# A minibinder against the Xanthomonas HicB-like antitoxin domain

The site on this Xanthomonas HicB-like antitoxin domain-containing protein posed a mixed chemical problem. An exposed strand edge offered backbone hydrogen bonds, a neighboring helix presented nonpolar side chains, and a lysine-bearing loop bordered them. A 73-residue minibinder had to meet all of these with one small surface.

Target sequence: MSKKLDVNVFIYINGSIEPFLLQISEPTPSGEDDFYCVVHMPGVLKKDAKIIGIDEAQASELAVDFAKSMLGDEKIFDANGIAIKW

Starting binder sequence: SEVVEVELKDALRVLRFINENLPDVPIEAHFPRPGGAGAGPVDKKGRPLVKITVAPEDADRVRRFARELAANN

Computed backbone of the complex, before any changes:
């Protein structure tokens, strides 16, 4: 599966800093005219999420918005402890 | 599987509820067209709806949560 976003970073969650993988697939046709992205965030999402939009751009934007929403106010960090903006 | 329809403004909070409280359920959400009068899921008042697919045994919990969000604006 092609990845639109695929990063290995760190997250402060449940009182500890843990490695965090964030993957969002490239938009994939969903039968009719729709497209979907799969969001994979082990440690934050218990299951992969399939986010369906009306075109490639919407599906991608919604998937990113969904991922940000699941993180809430939590920040992600690089290996040097520097917060990453995304 | 069963489809629960929620208003667009509440969708991300409903999906977060599903993730936090229904951990064995794959998440599938179908979002409406952005910002306009177009083909897409809407309620009878034209408010955009998101279709969220859940297991049948989970649908009542999800609908109750969505109704609580709607009642609180």
């Amino acid at each position: 599966m092609s990845k639109k976003l695929d990063v290995n970073v760190f997250i402060y969650i449940n009182g500890s800093i843990e490695p965090f993988l964030l993957q969002i697939s490239e938009p994939t046709p969903s039968g009719e005219d729709d497209f979907y992205c799969v969001v994979h965030m082990p440690g934050v999402l218990k299951k992969d999420a399939k986010i369906i939009g009306i075109d490639e751009a919407q599906a991608s934007e919604l998937a990113v918005d969904f991922a940000k929403s699941m993180l809430g106010d939590e920040k992600i960090f690089d290996a040097n402890g520097i917060a990453i903006k995304w | 599987s069963e489809v629960v329809e929620v208003e667009l403004k509440d969708a991300l909070r409903v999906l977060r509820f599903i993730n936090e409280n229904l951990p064995d359920v794959p998440i599938e959400a179908h979002f409406p067209r952005p910002g306009g009068a177009g083909a897409g899921p809407v309620d009878k008042k034209g408010r955009p709806l998101v279709k969220i697919t859940v297991a049948p045994e989970d649908a009542d919990r999800v609908r109750r949560f969505a109704r609580e969000l709607a009642a609180n604006n």

All structures and binding effects were computed, not measured, and may be mistaken. Each design was compared with its parent, the best design up to that point. Substitutions always refer to the binder, and target residues are labeled as such.

## The C-terminus and the contacts with the target helix

The first design carried N73->Q, at a terminal residue with no steady target contact. Relative to the parent, the predicted interaction was neither stronger nor weaker. Q73 also stayed clear of the target, and the substitution was not kept.

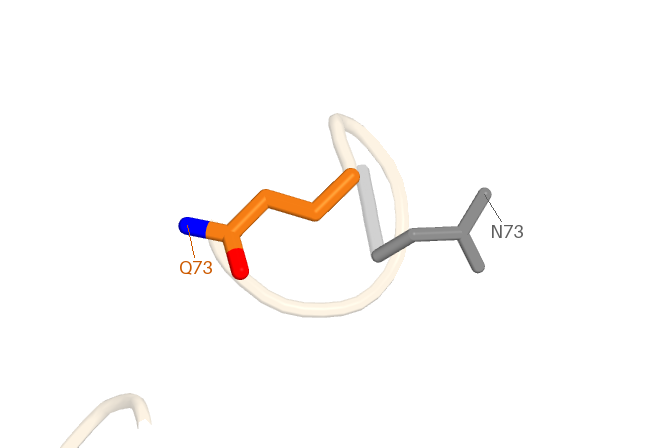
N73->Q, with the old side chain gray and the new one orange; target residues, blue in close-ups, are too distant to appear here. The close-ups each come from a single predicted structure, whose polar contacts are dashed; only those that persist from model to model count as bonds in the text.

L12->F/F31->V changed a residue in the binder's first helix that lay against target F66 and S69, and a loop residue that touched target I51 and L62. The modelled affinity was conserved, and the parent stayed. F12 added contact with target D65. V31 kept its backbone bond to target I52 but lost target I51, and binder P32 lost its hydrogen bond to target Q58. A gain at one position may have offset a loss at the other.

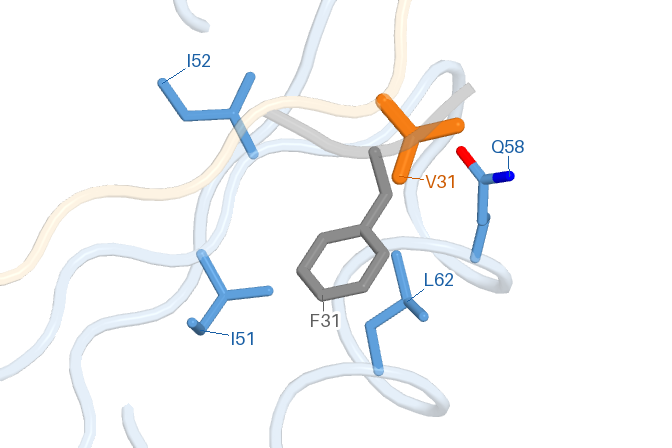
F31->V beside target I51, I52, Q58 and L62.

In R16->K/F31->L/R33->E, the substitution at F31 came with changes to R16, which bonded to the backbone of target S69 and touched target M70, and R33, which rested on target I54. The complex was predicted to form far less readily. No reliable binding arrangement emerged, so contacts could not assign the loss to any one substitution.

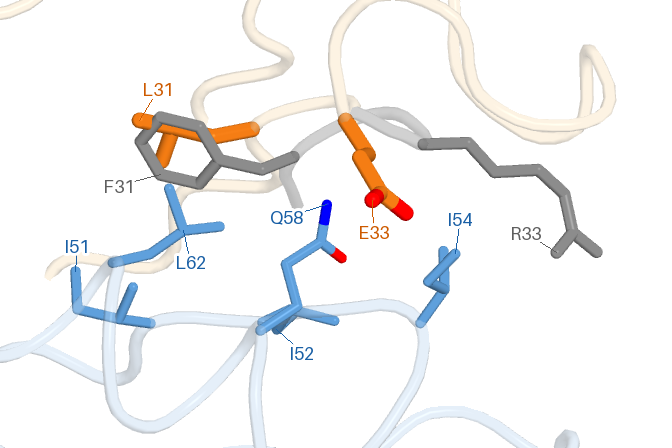
F31->L and R33->E with target I51, I52, I54, Q58 and L62.

L12->F was then made alone, replacing the leucine against target F66 and S69. It made the predicted interaction stronger, and this design became the parent. F12 retained those neighbors and reached target D65, while binder N19 gained contact with target M70. The larger aromatic ring probably covered the helix surface more fully, which also suggested that F31->V had cancelled its benefit earlier.

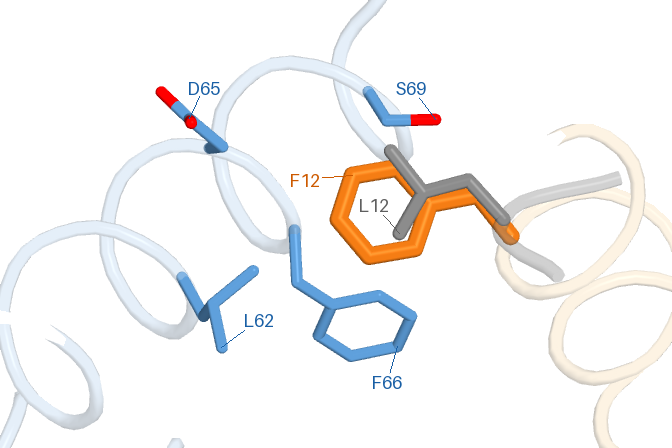
L12->F against target L62, D65, F66 and S69.

## The paired strand and its flanking loops

E20->H/I27->M altered a helix residue that grazed target K46 and a strand residue that touched target A49 and paired with the backbone of target D48 and K50. Computed affinity was essentially unchanged, and neither substitution was kept. H20 remained peripheral. M27 reached target L45 but lacked the bond to target D48, possibly an even trade.

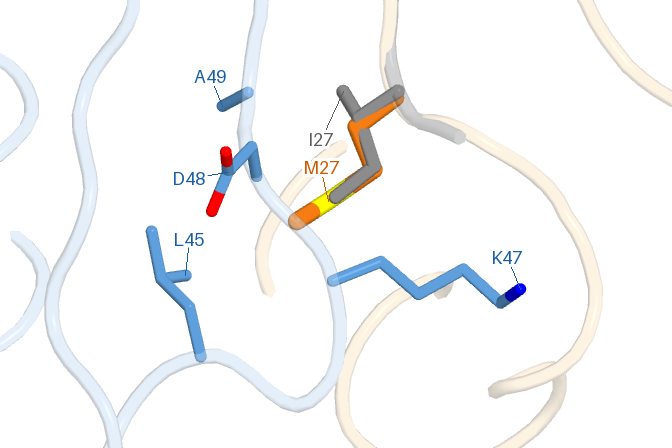
I27->M among target L45, K47, D48 and A49.

D24->N/H30->E changed a loop residue at the fringe of target K47 and a strand residue lying on target I52. The modelled complex formed about as readily, leaving the parent in place. N24 stayed marginal, and E30 kept the contact with target I52. Its negative charge sat near target D34, yet the pair of substitutions showed no net penalty.

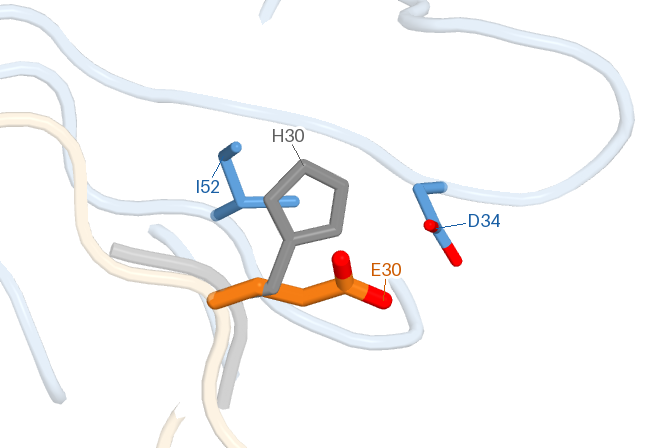
H30->E near target D34 and I52.

E7->L/D24->N/R33->A combined the same D24 substitution with changes at E7, which had no steady target contact, and R33, which leaned on target I54. The predicted interaction was stronger, and all three were carried forward. L7 stayed off the interface, N24 still only brushed target K47, and A33 still touched target I54. These contacts did not explain the gain.

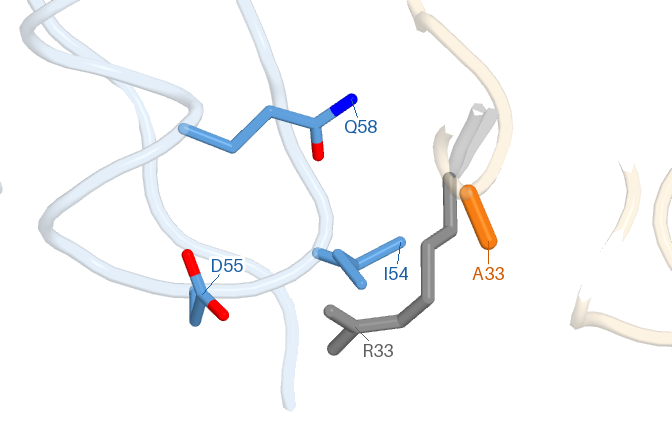
R33->A with target I54, D55 and Q58.

N19->Q/E28->W/F31->W spanned the interface. N19 had bonded to the backbone of target V44 and K46, E28 had lain across target K50 and I52, and F31 had touched target I51 and L62. Predicted affinity was severely compromised, and the binder could not be placed with confidence. Enlarging three interface residues together may have prevented a close fit.

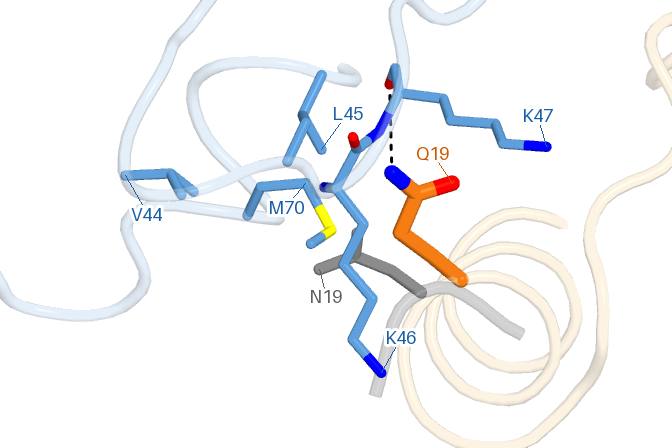
N19->Q with target V44, L45, K46, K47 and M70.

V25->S/F31->W paired the same replacement of F31 with a change at a loop valine that scarcely reached target K47. The complex was predicted to form more readily, and this design became the parent. S25 made a backbone hydrogen bond to target K47, while W31 kept the phenylalanine's partners. Binder I27 gained contact with target K47, although links to target D48, M70 and I54 were lost from binder I27, N19 and A33, respectively. A better-seated loop, a broader ring or both could have helped. Tryptophan at position 31 was evidently tolerable in this setting.

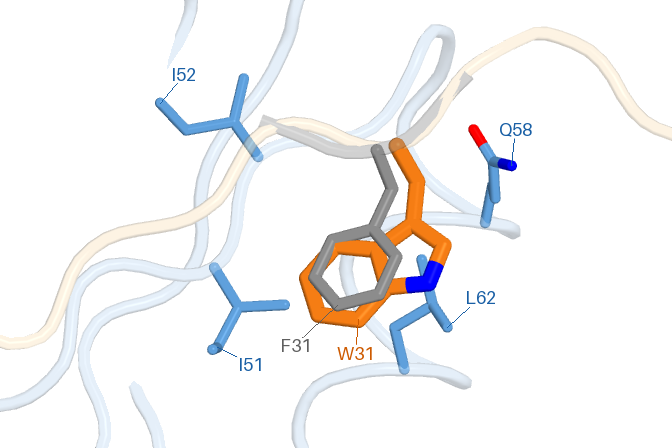
F31->W beside target I51, I52, Q58 and L62.

I27->W replaced the isoleucine that now touched target K47 and A49 and paired with the backbone of target K50. Relative to the parent, the modelled interaction was far weaker. W27 reached target I51 and F66 but lost that backbone pairing, and binder E20 and S25 lost their bonds to the target loop. The bulky ring probably pried the strand out of position, and a new salt bridge between binder E28 and target K50 did not compensate.

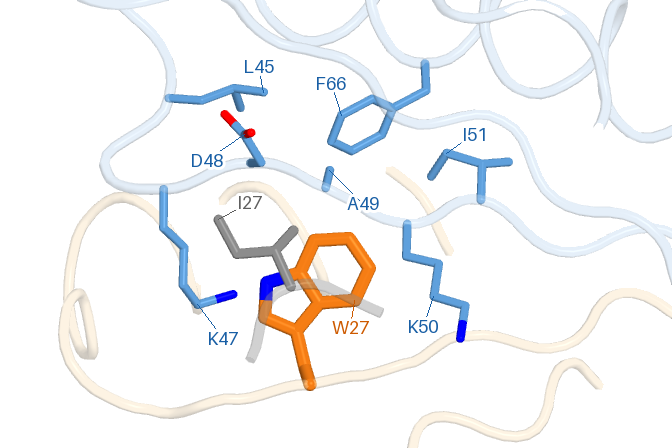
I27->W amid target L45, K47, A49, K50, I51 and F66.

W31->K put a flexible, charged side chain in place of the ring against target I51 and L62. The expected affinity was compromised. K31 held the backbone bond to target I52 and still touched target L62, but contact with target I51 disappeared, as did the bond from binder P32 to target Q58. The valine design had shown the same losses, suggesting that this patch suited a large aromatic group.

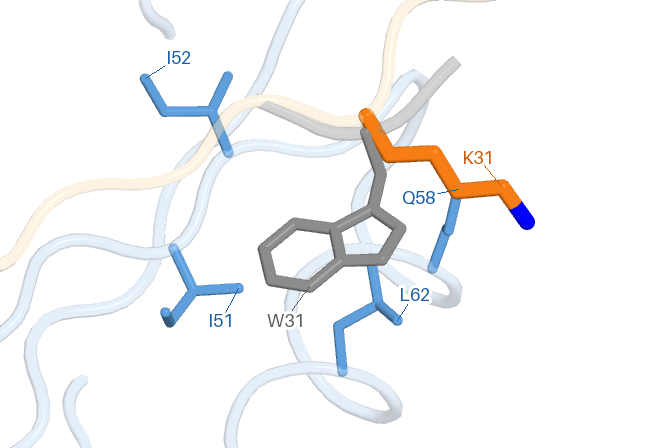
W31->K with target I51, I52, Q58 and L62.

I27->K/P32->N changed the isoleucine against target K47 and A49 and the proline whose backbone bonded to target Q58. In the prediction, the complex formed far less readily. K27 kept its strand pairing, but the binder shifted, N32 only skimmed target I54, and backbone bonds to target K46 and K47 were lost. Either a charge in largely nonpolar surroundings or the loss of proline's rigidity could have been responsible.

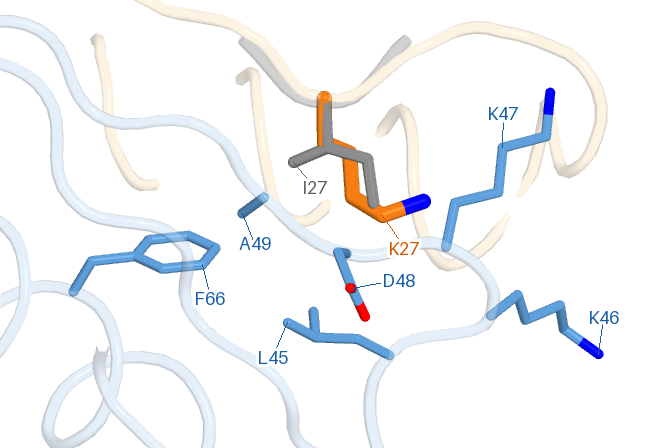
I27->K among target L45, K46, K47, D48, A49 and F66.

## Side chains along the binder helix and strand

E20->Q removed the charge from a helix residue whose backbone bonded to target K46. The predicted interaction was neither stronger nor weaker, and the parent was retained. Q20 made the same bond, as was reasonable for a contact that did not use the side chain.

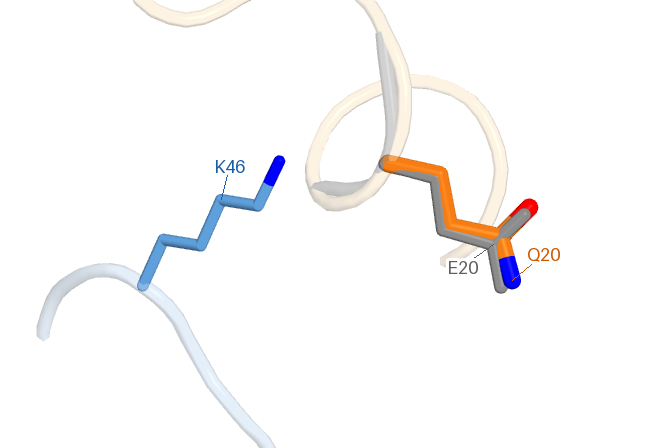
E20->Q next to target K46.

P23->W/A29->L/H30->F enlarged three residues. P23 had made a backbone bond to target K47, A29 had paired with target K50 and I52, and H30 had bonded to target D34 while touching target I52. Computed affinity was reduced. W23 added contact with target K46 and L29 kept the pairing, but F30 met target D34 without a hydrogen bond. Binder W31 lost target I51, and binder E20 and P32 lost their backbone bonds to the target. The added bulk may have displaced these neighbors, though no substitution was tested separately.

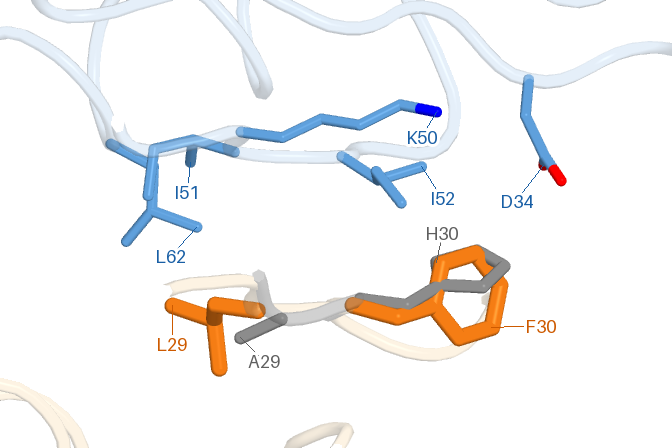
A29->L and H30->F with target D34, K50, I51, I52 and L62.

R16->K on its own shortened the basic residue that bonded to the backbone of target S69 and lay on target M70. The modelled complex formed as readily as before, and arginine stayed. K16 lost the hydrogen bond but kept the methionine contact, so that bond probably contributed little.

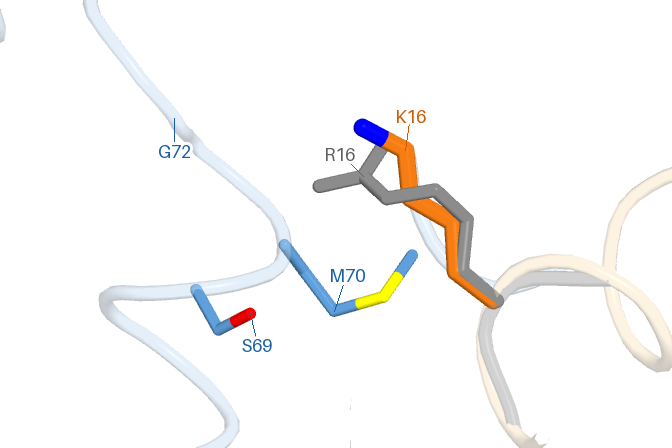
R16->K near target S69, M70 and G72.

E28->D shortened the acidic strand residue lying across target K50 and I52. The predicted interaction was about as strong as the parent's, and the substitution was not adopted. D28 touched only target K50, while binder N19 regained target M70. Reaching the isoleucine from this position appeared dispensable.

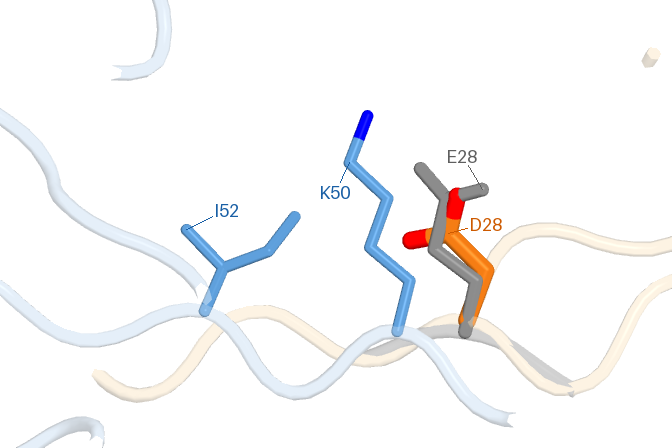
E28->D beside target K50 and I52.

H30->K replaced the histidine that bonded to target D34 and rested on target I52. Expected affinity was conserved, so the parent stood. K30 touched both residues and formed a salt bridge with the aspartate. The cost of desolvating the charges and ordering a flexible lysine may have balanced the attraction.

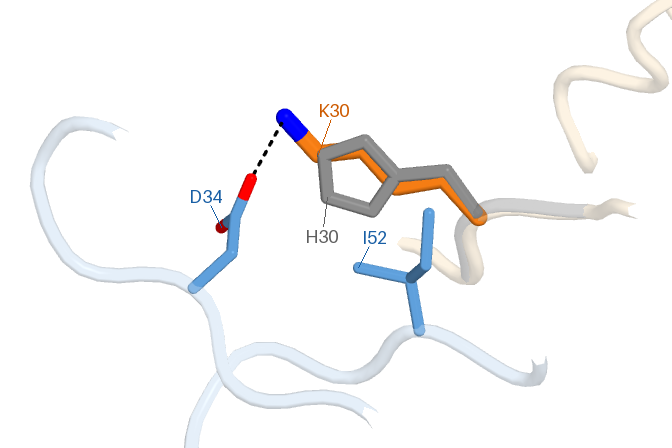
H30->K with target D34 and I52.

F12->S/R16->W/N19->Q changed the helix face, where F12 had covered target D65, F66 and S69, R16 had met target S69 and M70, and N19 had bonded to the backbone of target V44 and K46. The complex was predicted to form far less readily, with no dependable bound geometry. Loss of the aromatic contact, crowding by tryptophan and a misplaced amide were all plausible causes that could not be separated.

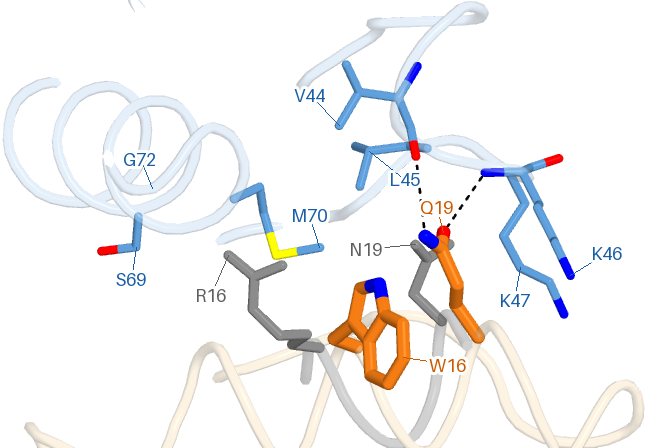
N19->Q and R16->W with target V44, L45, K46, K47, S69 and M70.

## The whole interface

The best design was the one produced by V25->S/F31->W. It carried E7->L/L12->F/D24->N/V25->S/F31->W/R33->A relative to the start, ranked far above it in predicted binding, and had a confidently modelled interface.

Final binder sequence: SEVVEVLLKDAFRVLRFINENLPNSPIEAHWPAPGGAGAGPVDKKGRPLVKITVAPEDADRVRRFARELAANN

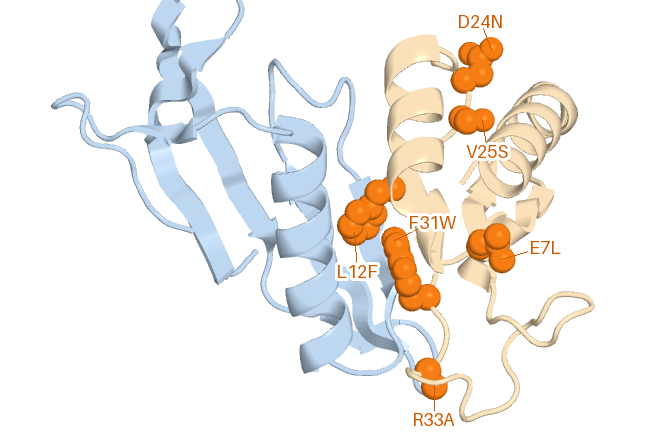
The final complex, with the target pale blue, the binder pale orange and the side chains that differ from the start as orange spheres.

The predictions favored a binder strand paired through positions 27, 29 and 31 with the backbone of target K50 and I52, supported by aromatic side chains. Phenylalanine at binder position 12, against target D65, F66 and S69, was the only gain traced to a single substitution. At position 31, a large ring against target I51 and L62 was preferred to lysine and apparently to valine. Position 27 suited a medium-sized nonpolar residue, isoleucine or probably methionine.

The favored design also held the target loop through binder N19 and backbone bonds at positions 20, 23 and 25, and reached target Q58 through binder P32. Keeping N19 looked prudent, since both designs with glutamine there ranked far lower, although each carried other substitutions. Binder positions 16, 20, 28 and 30 accepted polar replacements with little predicted effect, and an added salt bridge to target D34 brought no advantage.

The predictions argued most directly against tryptophan at position 27 and lysine at position 31. With less certainty about the individual causes, they also disfavored a charge at position 27 combined with loss of P32, and the enlargement of several interface residues at once.